# Nanobody mutations against an Acidobacteriota S4 domain protein

The target was an RNA-binding S4 domain protein from Acidobacteriota.

Target sequence: MRLDLFLKKVLIIKRRTLSQELIKSGRVFVNGSIAKPGKDIKEGDIIIFPLRKKKLTIKVKQIPKGNVKKGDELNYYEVLKEENIDE

Starting nanobody, numbered sequentially: EVQLVESGGGLVQAGGSLRLSCAASGFTISTYINYWYRQAPGKEREWVAAIFTNGGTTYADSVKGRFTISRDNSKNTVYLQMNSLKPEDTAVYYCNVIRLSSRRPAASYWGQGTQVTVSS

Predicted complex (target, then binder):
Amino acid sequence: MRLDLFLKKVLIIKRRTLSQELIKSGRVFVNGSIAKPGKDIKEGDIIIFPLRKKKLTIKVKQIPKGNVKKGDELNYYEVLKEENIDE
Amino acid sequence: EVQLVESGGGLVQAGGSLRLSCAASGFTISTYINYWYRQAPGKEREWVAAIFTNGGTTYADSVKGRFTISRDNSKNTVYLQMNSLKPEDTAVYYCNVIRLSSRRPAASYWGQGTQVTVSS
């Protein structure tokens, strides 16, 4: 699954175009490398990104096969850490 | 010049211990999130452990209770203490650091890796 679609599907980002803009800003990392919107995401991947004045580190648990209900997001990823982006 | 240099790998018997070091030069390691990854032959690189800028730590399930990540800011170095080693821990271990900040450009640096071989 593409990174831009994954972030939208698991309800981290509301719109796919916003997901693409975030990733294109050069501030999203997958397994330690700067990512592109089309980066293929798989189970076990570590994703680091800014959100709402925070930086999040997540581990992918599973790739969604359909719609994700609000409240079920954490079936698909684990939040390893949430830090204030201002350090 | 920015560098990360891993060291401390080697050959060890199962049940043994090793301590890996990741020494940084050209930047302050405590302002970065530090990750350890490993890659066994013919396998994909997998995440092992992280130490965050505030000093918090997290581990992959396969190493919890056996591995400990720590940071010594005075030496600009991150360590991975590996205890109760198993043949399955055999891999090249890579140090990675990431800075994500509102005030500085995002950055990611990798070391060259250090080989760990655990014999049965």

All structures and effects here came from computer prediction, and nothing was measured in a lab.

## The CDR loops and the target's strands

The first mutant combined I33P in CDR1 with P105R in CDR3. The nanobody's Ile33 had only grazed target Thr57 and Glu83, and Pro105 had no lasting contact. The pair was predicted to be beneficial and became the template for further mutation. Pro33 packed on target Lys55, and framework Asp61 gained a salt bridge to target Lys59. Arg105 found no steady partner, so proline, perhaps by stiffening CDR1, seemed the likelier contributor.

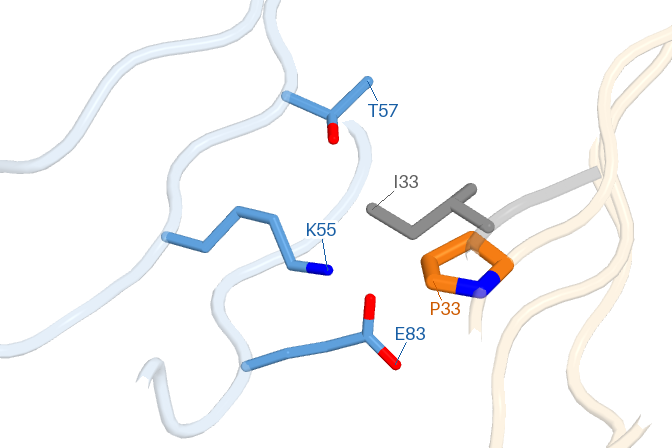
I33P near target Lys55, Thr57 and Glu83, with the old side chain gray, the new one orange and target residues blue. In every panel, a dashed line is a polar contact in that particular model; a bond that most other predictions lack is treated as absent in the text.

F52A and I98A shortened two hydrophobic residues: CDR2's Phe52, lying on target Thr57, Leu80, Lys81 and Glu83, and CDR3's Ile98, on target Phe29 and Gly32. The calculation strongly disfavored this mutant. No reliable binding pose emerged, probably because alanine left gaps at one or both patches.

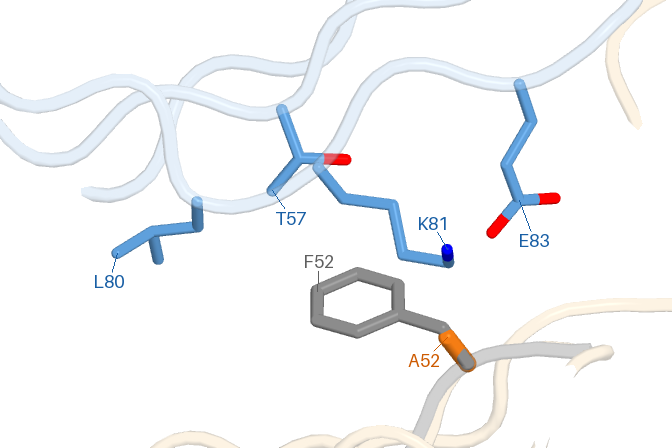
F52A beside target Thr57, Leu80, Lys81 and Glu83.

I98V trimmed the same isoleucine, while A106W enlarged an alanine resting on target Arg27 and Phe29. A much weaker binder was expected. Val98 traded target Gly32 for Ile48, and Trp106 additionally reached target Pro50 and Ile85. The nanobody's Leu100 lost target Phe49 and Pro50, suggesting that the indole crowded out existing packing.

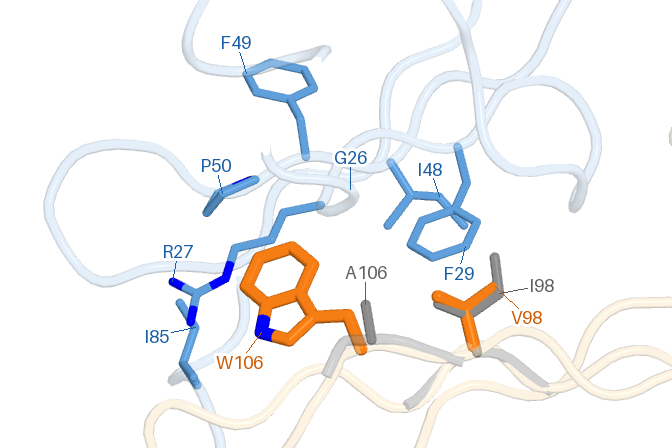
A106W and I98V near target Arg27, Phe29, Ile48 and Pro50.

Y35K, S101E and A106R introduced three charges. Tyr35 had packed on target Ile48 and Thr57, hydrogen-bonding to the latter. Ser101 had brushed target Arg27, Ile85 and Glu87, and Ala106 lay on target Arg27 and Phe29. The set was predicted to be highly deleterious, and the model could not place the nanobody with confidence. Lost aromatic packing or repulsion between like charges could have been responsible.

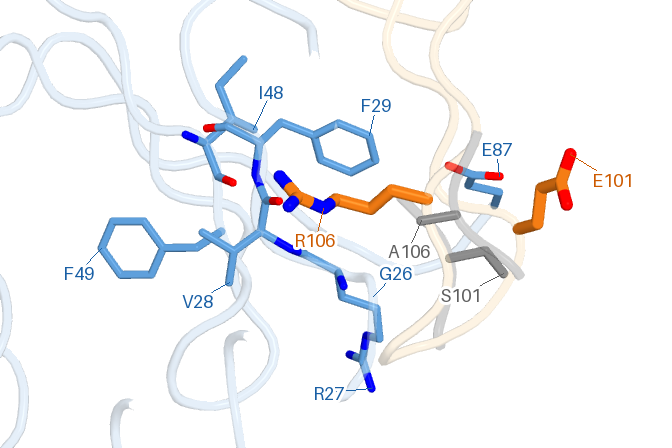
A106R and S101E overlaid on the template's pose, near target Arg27, Phe29 and Glu87.

S101G removed that lightly engaged serine side chain, and S108D replaced a serine that packed on target Phe29 and hydrogen-bonded to the Gly32 backbone. Predicted binding fell sharply, with no dependable pose. Aspartate would be a poor hydrogen-bond partner for a backbone carbonyl, though glycine might also have loosened the loop.

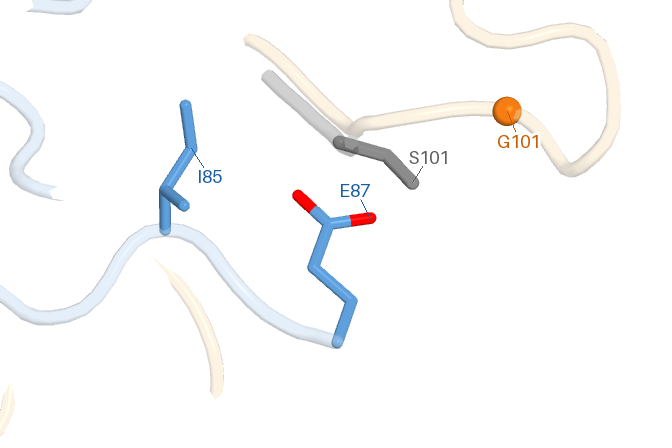
S101G overlaid on the template's pose, near target Ile85 and Glu87.

Y35V and L100V shrank the tyrosine on target Ile48 and Thr57 and the leucine among target Arg27, Phe49, Pro50, Lys55 and Ile85. The result was expected to be a far weaker binder. Val35 held no steady contact, and the nanobody's Asp61 lost its salt bridge. Val100 still packed on target Phe29, Pro50 and Lys55 and hydrogen-bonded to Asp86, pointing to the missing tyrosine as the likelier problem.

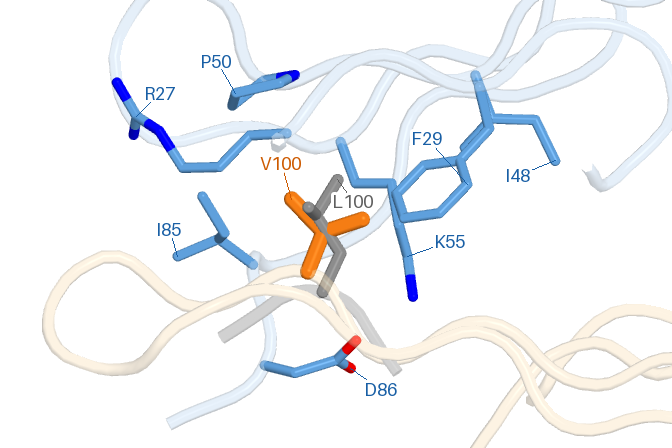
L100V among target Phe29, Pro50, Lys55 and Asp86.

## CDR1, CDR2 and the target's C-terminal stretch

Y32H changed a CDR1 residue with no steady contact, while F52I replaced the ring on target Thr57, Leu80, Lys81 and Glu83. The calculation heavily disfavored the pair, and the pose was uncertain. A branched side chain probably could not cover that surface as a flat ring did.

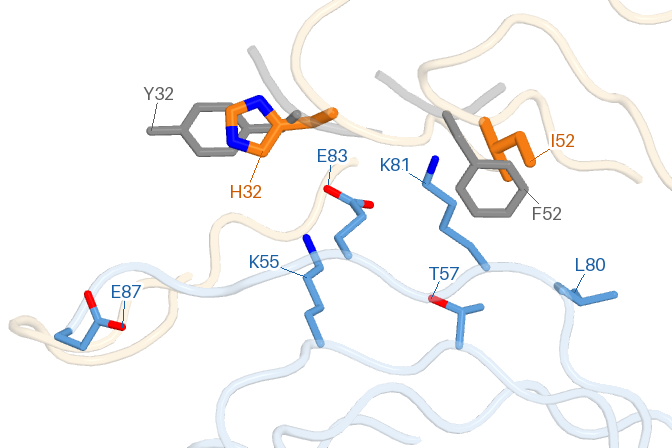
F52I and Y32H with target Thr57, Leu80, Lys81 and Glu83.

Y32R, N96D and S101D altered peripheral positions. Tyr32 had no regular partner, Asn96 skimmed target Gly32, and Ser101 skimmed target Arg27, Ile85 and Glu87. Together they were predicted to be very deleterious. No convincing complex formed, and the sparse original contacts explained little, although Asp101 may have been repelled by the target's acidic tail.

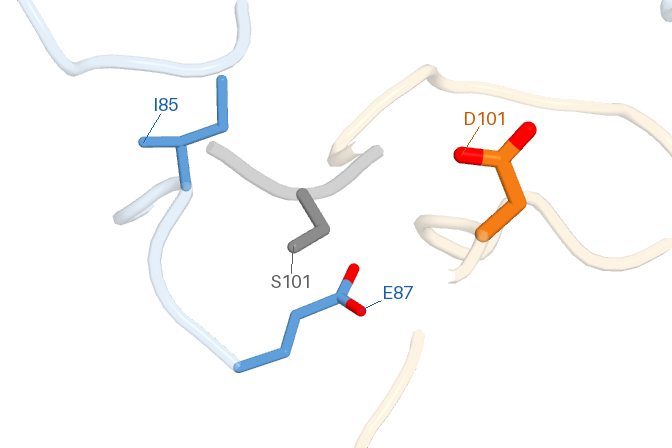
S101D overlaid on the template's pose, near target Ile85 and Glu87.

Next came P33H, F52Y and R99N. Pro33 had rested on target Lys55 and Phe52 on the patch around target Leu80, while Arg99 had no stable contact. This mutant was expected to be a weaker binder. His33 hydrogen-bonded to target Glu83, but the nanobody's Thr53 lost its backbone bond to that residue, and Tyr52 kept only target Lys81. Histidine may have competed with Thr53, or the added hydroxyl may have shifted the ring.

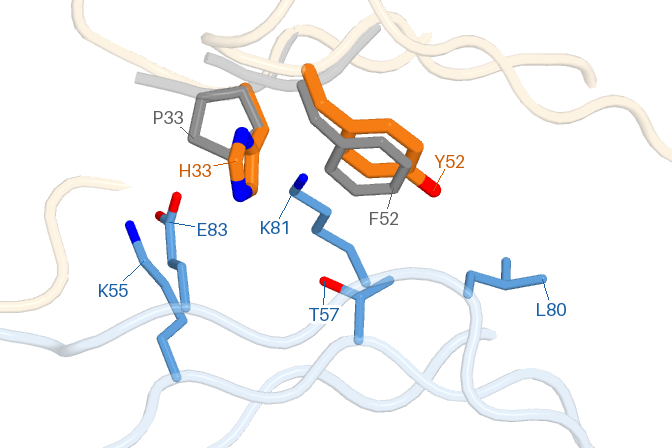
F52Y and P33H near target Lys55, Leu80, Lys81 and Glu83.

T58L and S101L put leucines in place of a threonine packed on target Leu80 and the serine at the edge of the target's tail. The calculation disfavored them by a wide margin and produced no trustworthy pose. Extra bulk may have fitted poorly at either site, but the contacts did not settle this.

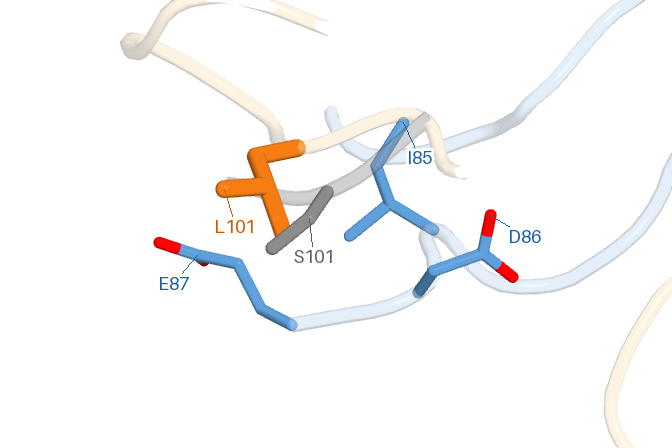
S101L near target Ile85, Asp86 and Glu87.

N54D and G56S both lay in CDR2, where Asn54 had lightly touched target Lys81 and Glu83 and Gly56 had no steady partner. A stronger binder was expected, and this became the template. Asp54 formed a salt bridge with target Lys81, and Ser56 hydrogen-bonded to the same residue. Giving that lysine two polar partners plausibly explained the gain.

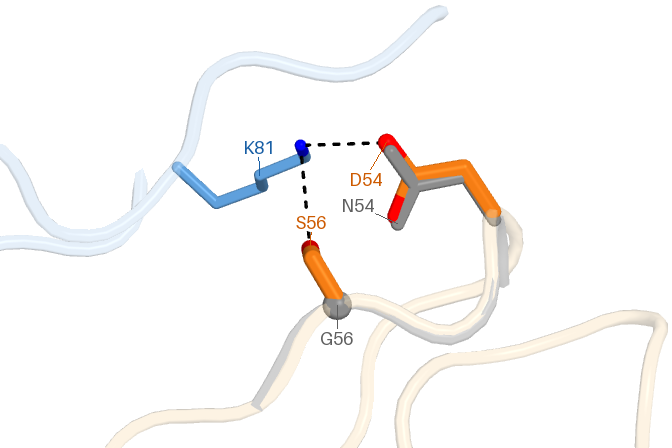
N54D and G56S beside target Lys81.

P33H was then paired with T58I. In this template, Pro33 packed on target Lys55 and Glu83, and Thr58 on target Leu80. The effect was predicted to be strongly deleterious. Both replacements kept those contacts, but His33 again bonded to target Glu83 while the nanobody's Thr53 lost its backbone bond there. The repeat suggested competition for the glutamate, although Ile58 could also have contributed.

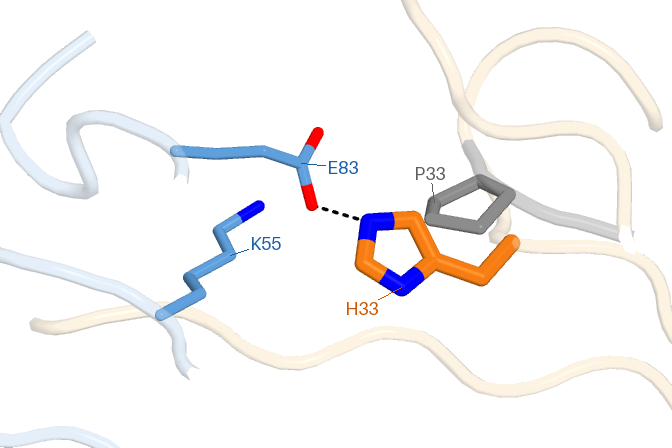
P33H beside target Lys55 and Glu83.

## The hydrophobic center and its polar rim

I98L and L100T changed two CDR3 residues. Ile98 lay on target Phe29 and Gly32, while Leu100 packed on target Arg27, Phe49, Pro50 and Lys55 and bonded through its backbone to Asp86. The mutant was expected to bind much more weakly. Leu98 exchanged target Gly32 for Ile48, Thr100 retained only target Lys55, and Tyr35 lost its hydrogen bond to target Thr57. Threonine was probably too polar for this largely hydrophobic site.

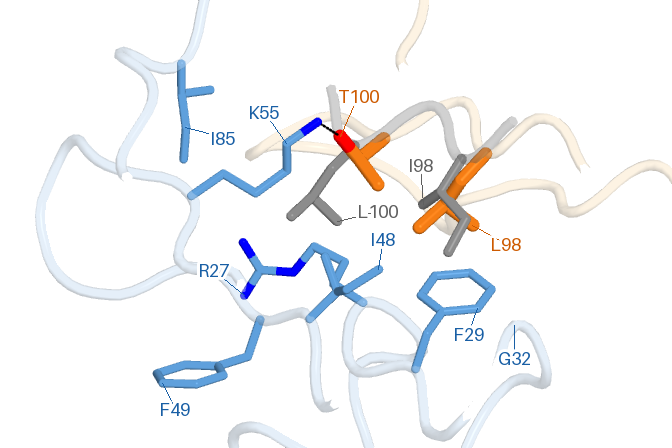
L100T and I98L near target Phe29, Ile48, Phe49 and Lys55.

Y35F removed the hydroxyl from the tyrosine bonded to target Thr57, and F52R replaced the ring beside target Leu80 and Lys81. These were strongly disfavored by the calculation, which left the binding mode unresolved. The lost hydrogen bond and a positive charge near target Lys81 were both plausible causes.

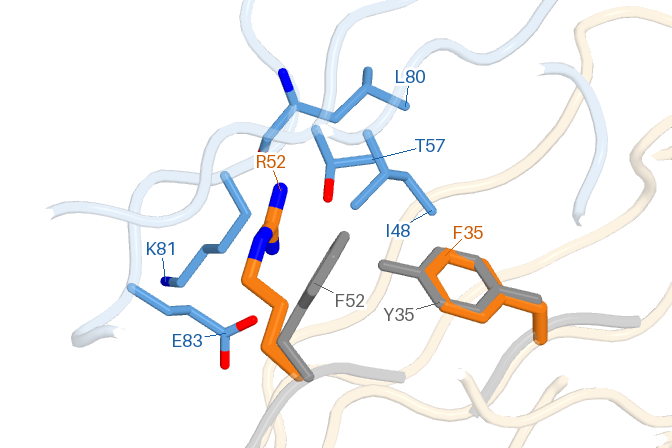
F52R and Y35F overlaid on the template's pose, near target Ile48, Thr57 and Lys81.

T31I altered a CDR1 residue just grazing target Asp86, and L100H replaced the leucine against target Phe49 and Pro50. The combination was predicted to be deleterious. Ile31 remained marginal. His100 packed on target Phe29 and Lys55 and bonded to the Arg27 backbone, but lost Phe49, Pro50 and Asp86, again suggesting that polar side chains fitted poorly here.

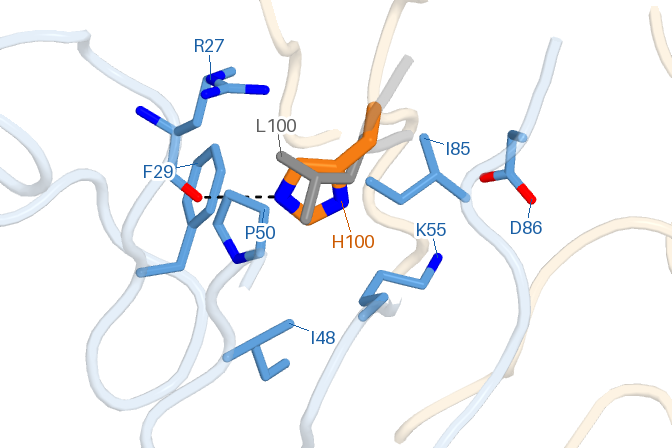
L100H among target Arg27, Phe29, Pro50 and Lys55.

F52A, S56D and I98W changed the ring on the target's Leu80 patch, the serine bonded to target Lys81 and the isoleucine on target Phe29 and Gly32. A far weaker binder was expected. The nanobody docked differently, with Ala52 and Asp56 near target Ile34 and Trp98 on target Ile46, Ile48 and Thr57. Removing one large ring and adding another elsewhere probably spoiled the original fit.

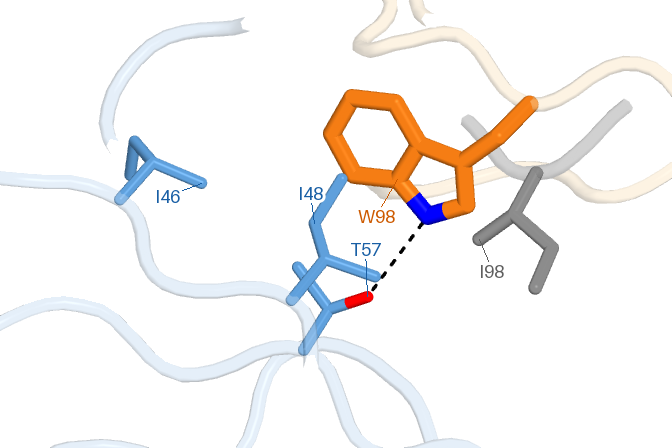
I98W near target Ile46, Ile48 and Thr57, with the template overlaid on the new pose.

## CDR3 and the target's acidic tail

L100V, S101R and A106G reshaped CDR3. Leu100 occupied the target's Phe49 and Pro50 site, Ser101 bonded through its backbone to target Arg27, and Ala106 packed on target Arg27 and Phe29. The calculation favored this mutant, making it the template. Val100 kept the bonds to target Asp86 and packed on Phe29, Phe49, Pro50, Lys55 and Ile85. Arg101 lay against target Glu87, and Gly106 made a backbone hydrogen bond with target Gly26. Smaller residues may have let the loop settle closer while arginine complemented the acidic tail, though no mutation was tested alone.

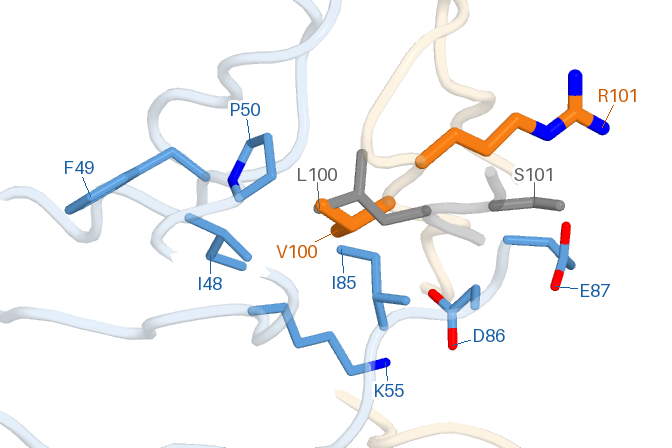
L100V and S101R near target Phe49, Pro50, Asp86 and Glu87.

S56A and R101E replaced the serine bonded to target Lys81 and the arginine on target Glu87. The pair was predicted to be severely deleterious. Ala56 scarcely reached the lysine, Glu101 made only glancing contacts, and Val100 lost target Phe49. The missing hydroxyl and repulsion from the acidic tail probably both mattered.

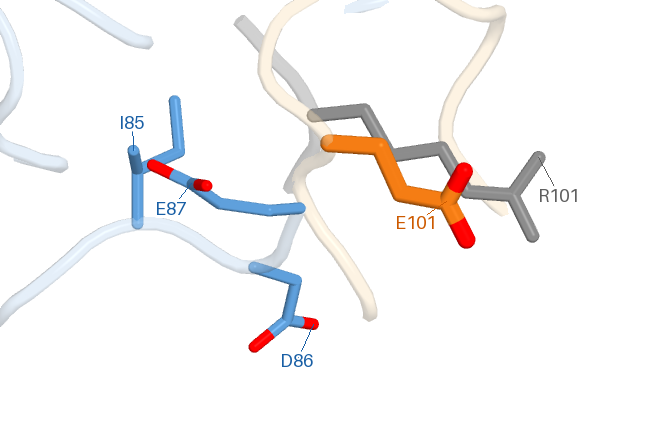
R101E near target Ile85, Asp86 and Glu87.

## The whole interface

The best design carried I33P, N54D, G56S, L100V, S101R, P105R and A106G. It had a confidently modelled interface and was expected to be a much stronger binder than the starting nanobody.

Final sequence: EVQLVESGGGLVQAGGSLRLSCAASGFTISTYPNYWYRQAPGKEREWVAAIFTDGSTTYADSVKGRFTISRDNSKNTVYLQMNSLKPEDTAVYYCNVIRVRSRRRGASYWGQGTQVTVSS

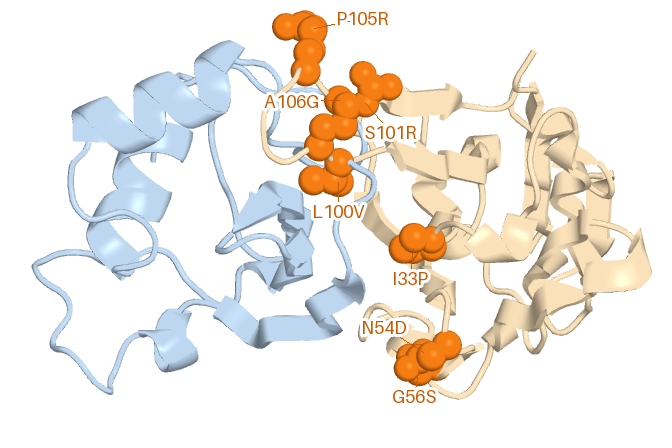
The final complex, with the target pale blue, the nanobody pale orange and mutated side chains as orange spheres.

The predictions favored a nanobody that kept Tyr35 against target Ile48 and Thr57, Phe52 against target Thr57, Lys81 and Glu83, and Thr58 on target Leu80. Around target Phe29, Phe49 and Pro50, they favored medium-sized aliphatic residues, Ile98 and Val100, with a small residue at 106. Framework Trp47, never mutated, covered target Ile46, Lys59 and Leu80.

At the rim, the calculation preferred complementary polar groups: Asp54 and Ser56 for target Lys81, Thr53 for target Glu83, Ser108 for the target's Gly32 backbone, and Arg101 beside the acidic tail. It disfavored mutants that replaced Tyr35 or Phe52, or that carried histidine at 33, polar residues at 100, acids at 101 or bulk at 106. Since mutations always came in groups, each single-position preference remained an inference.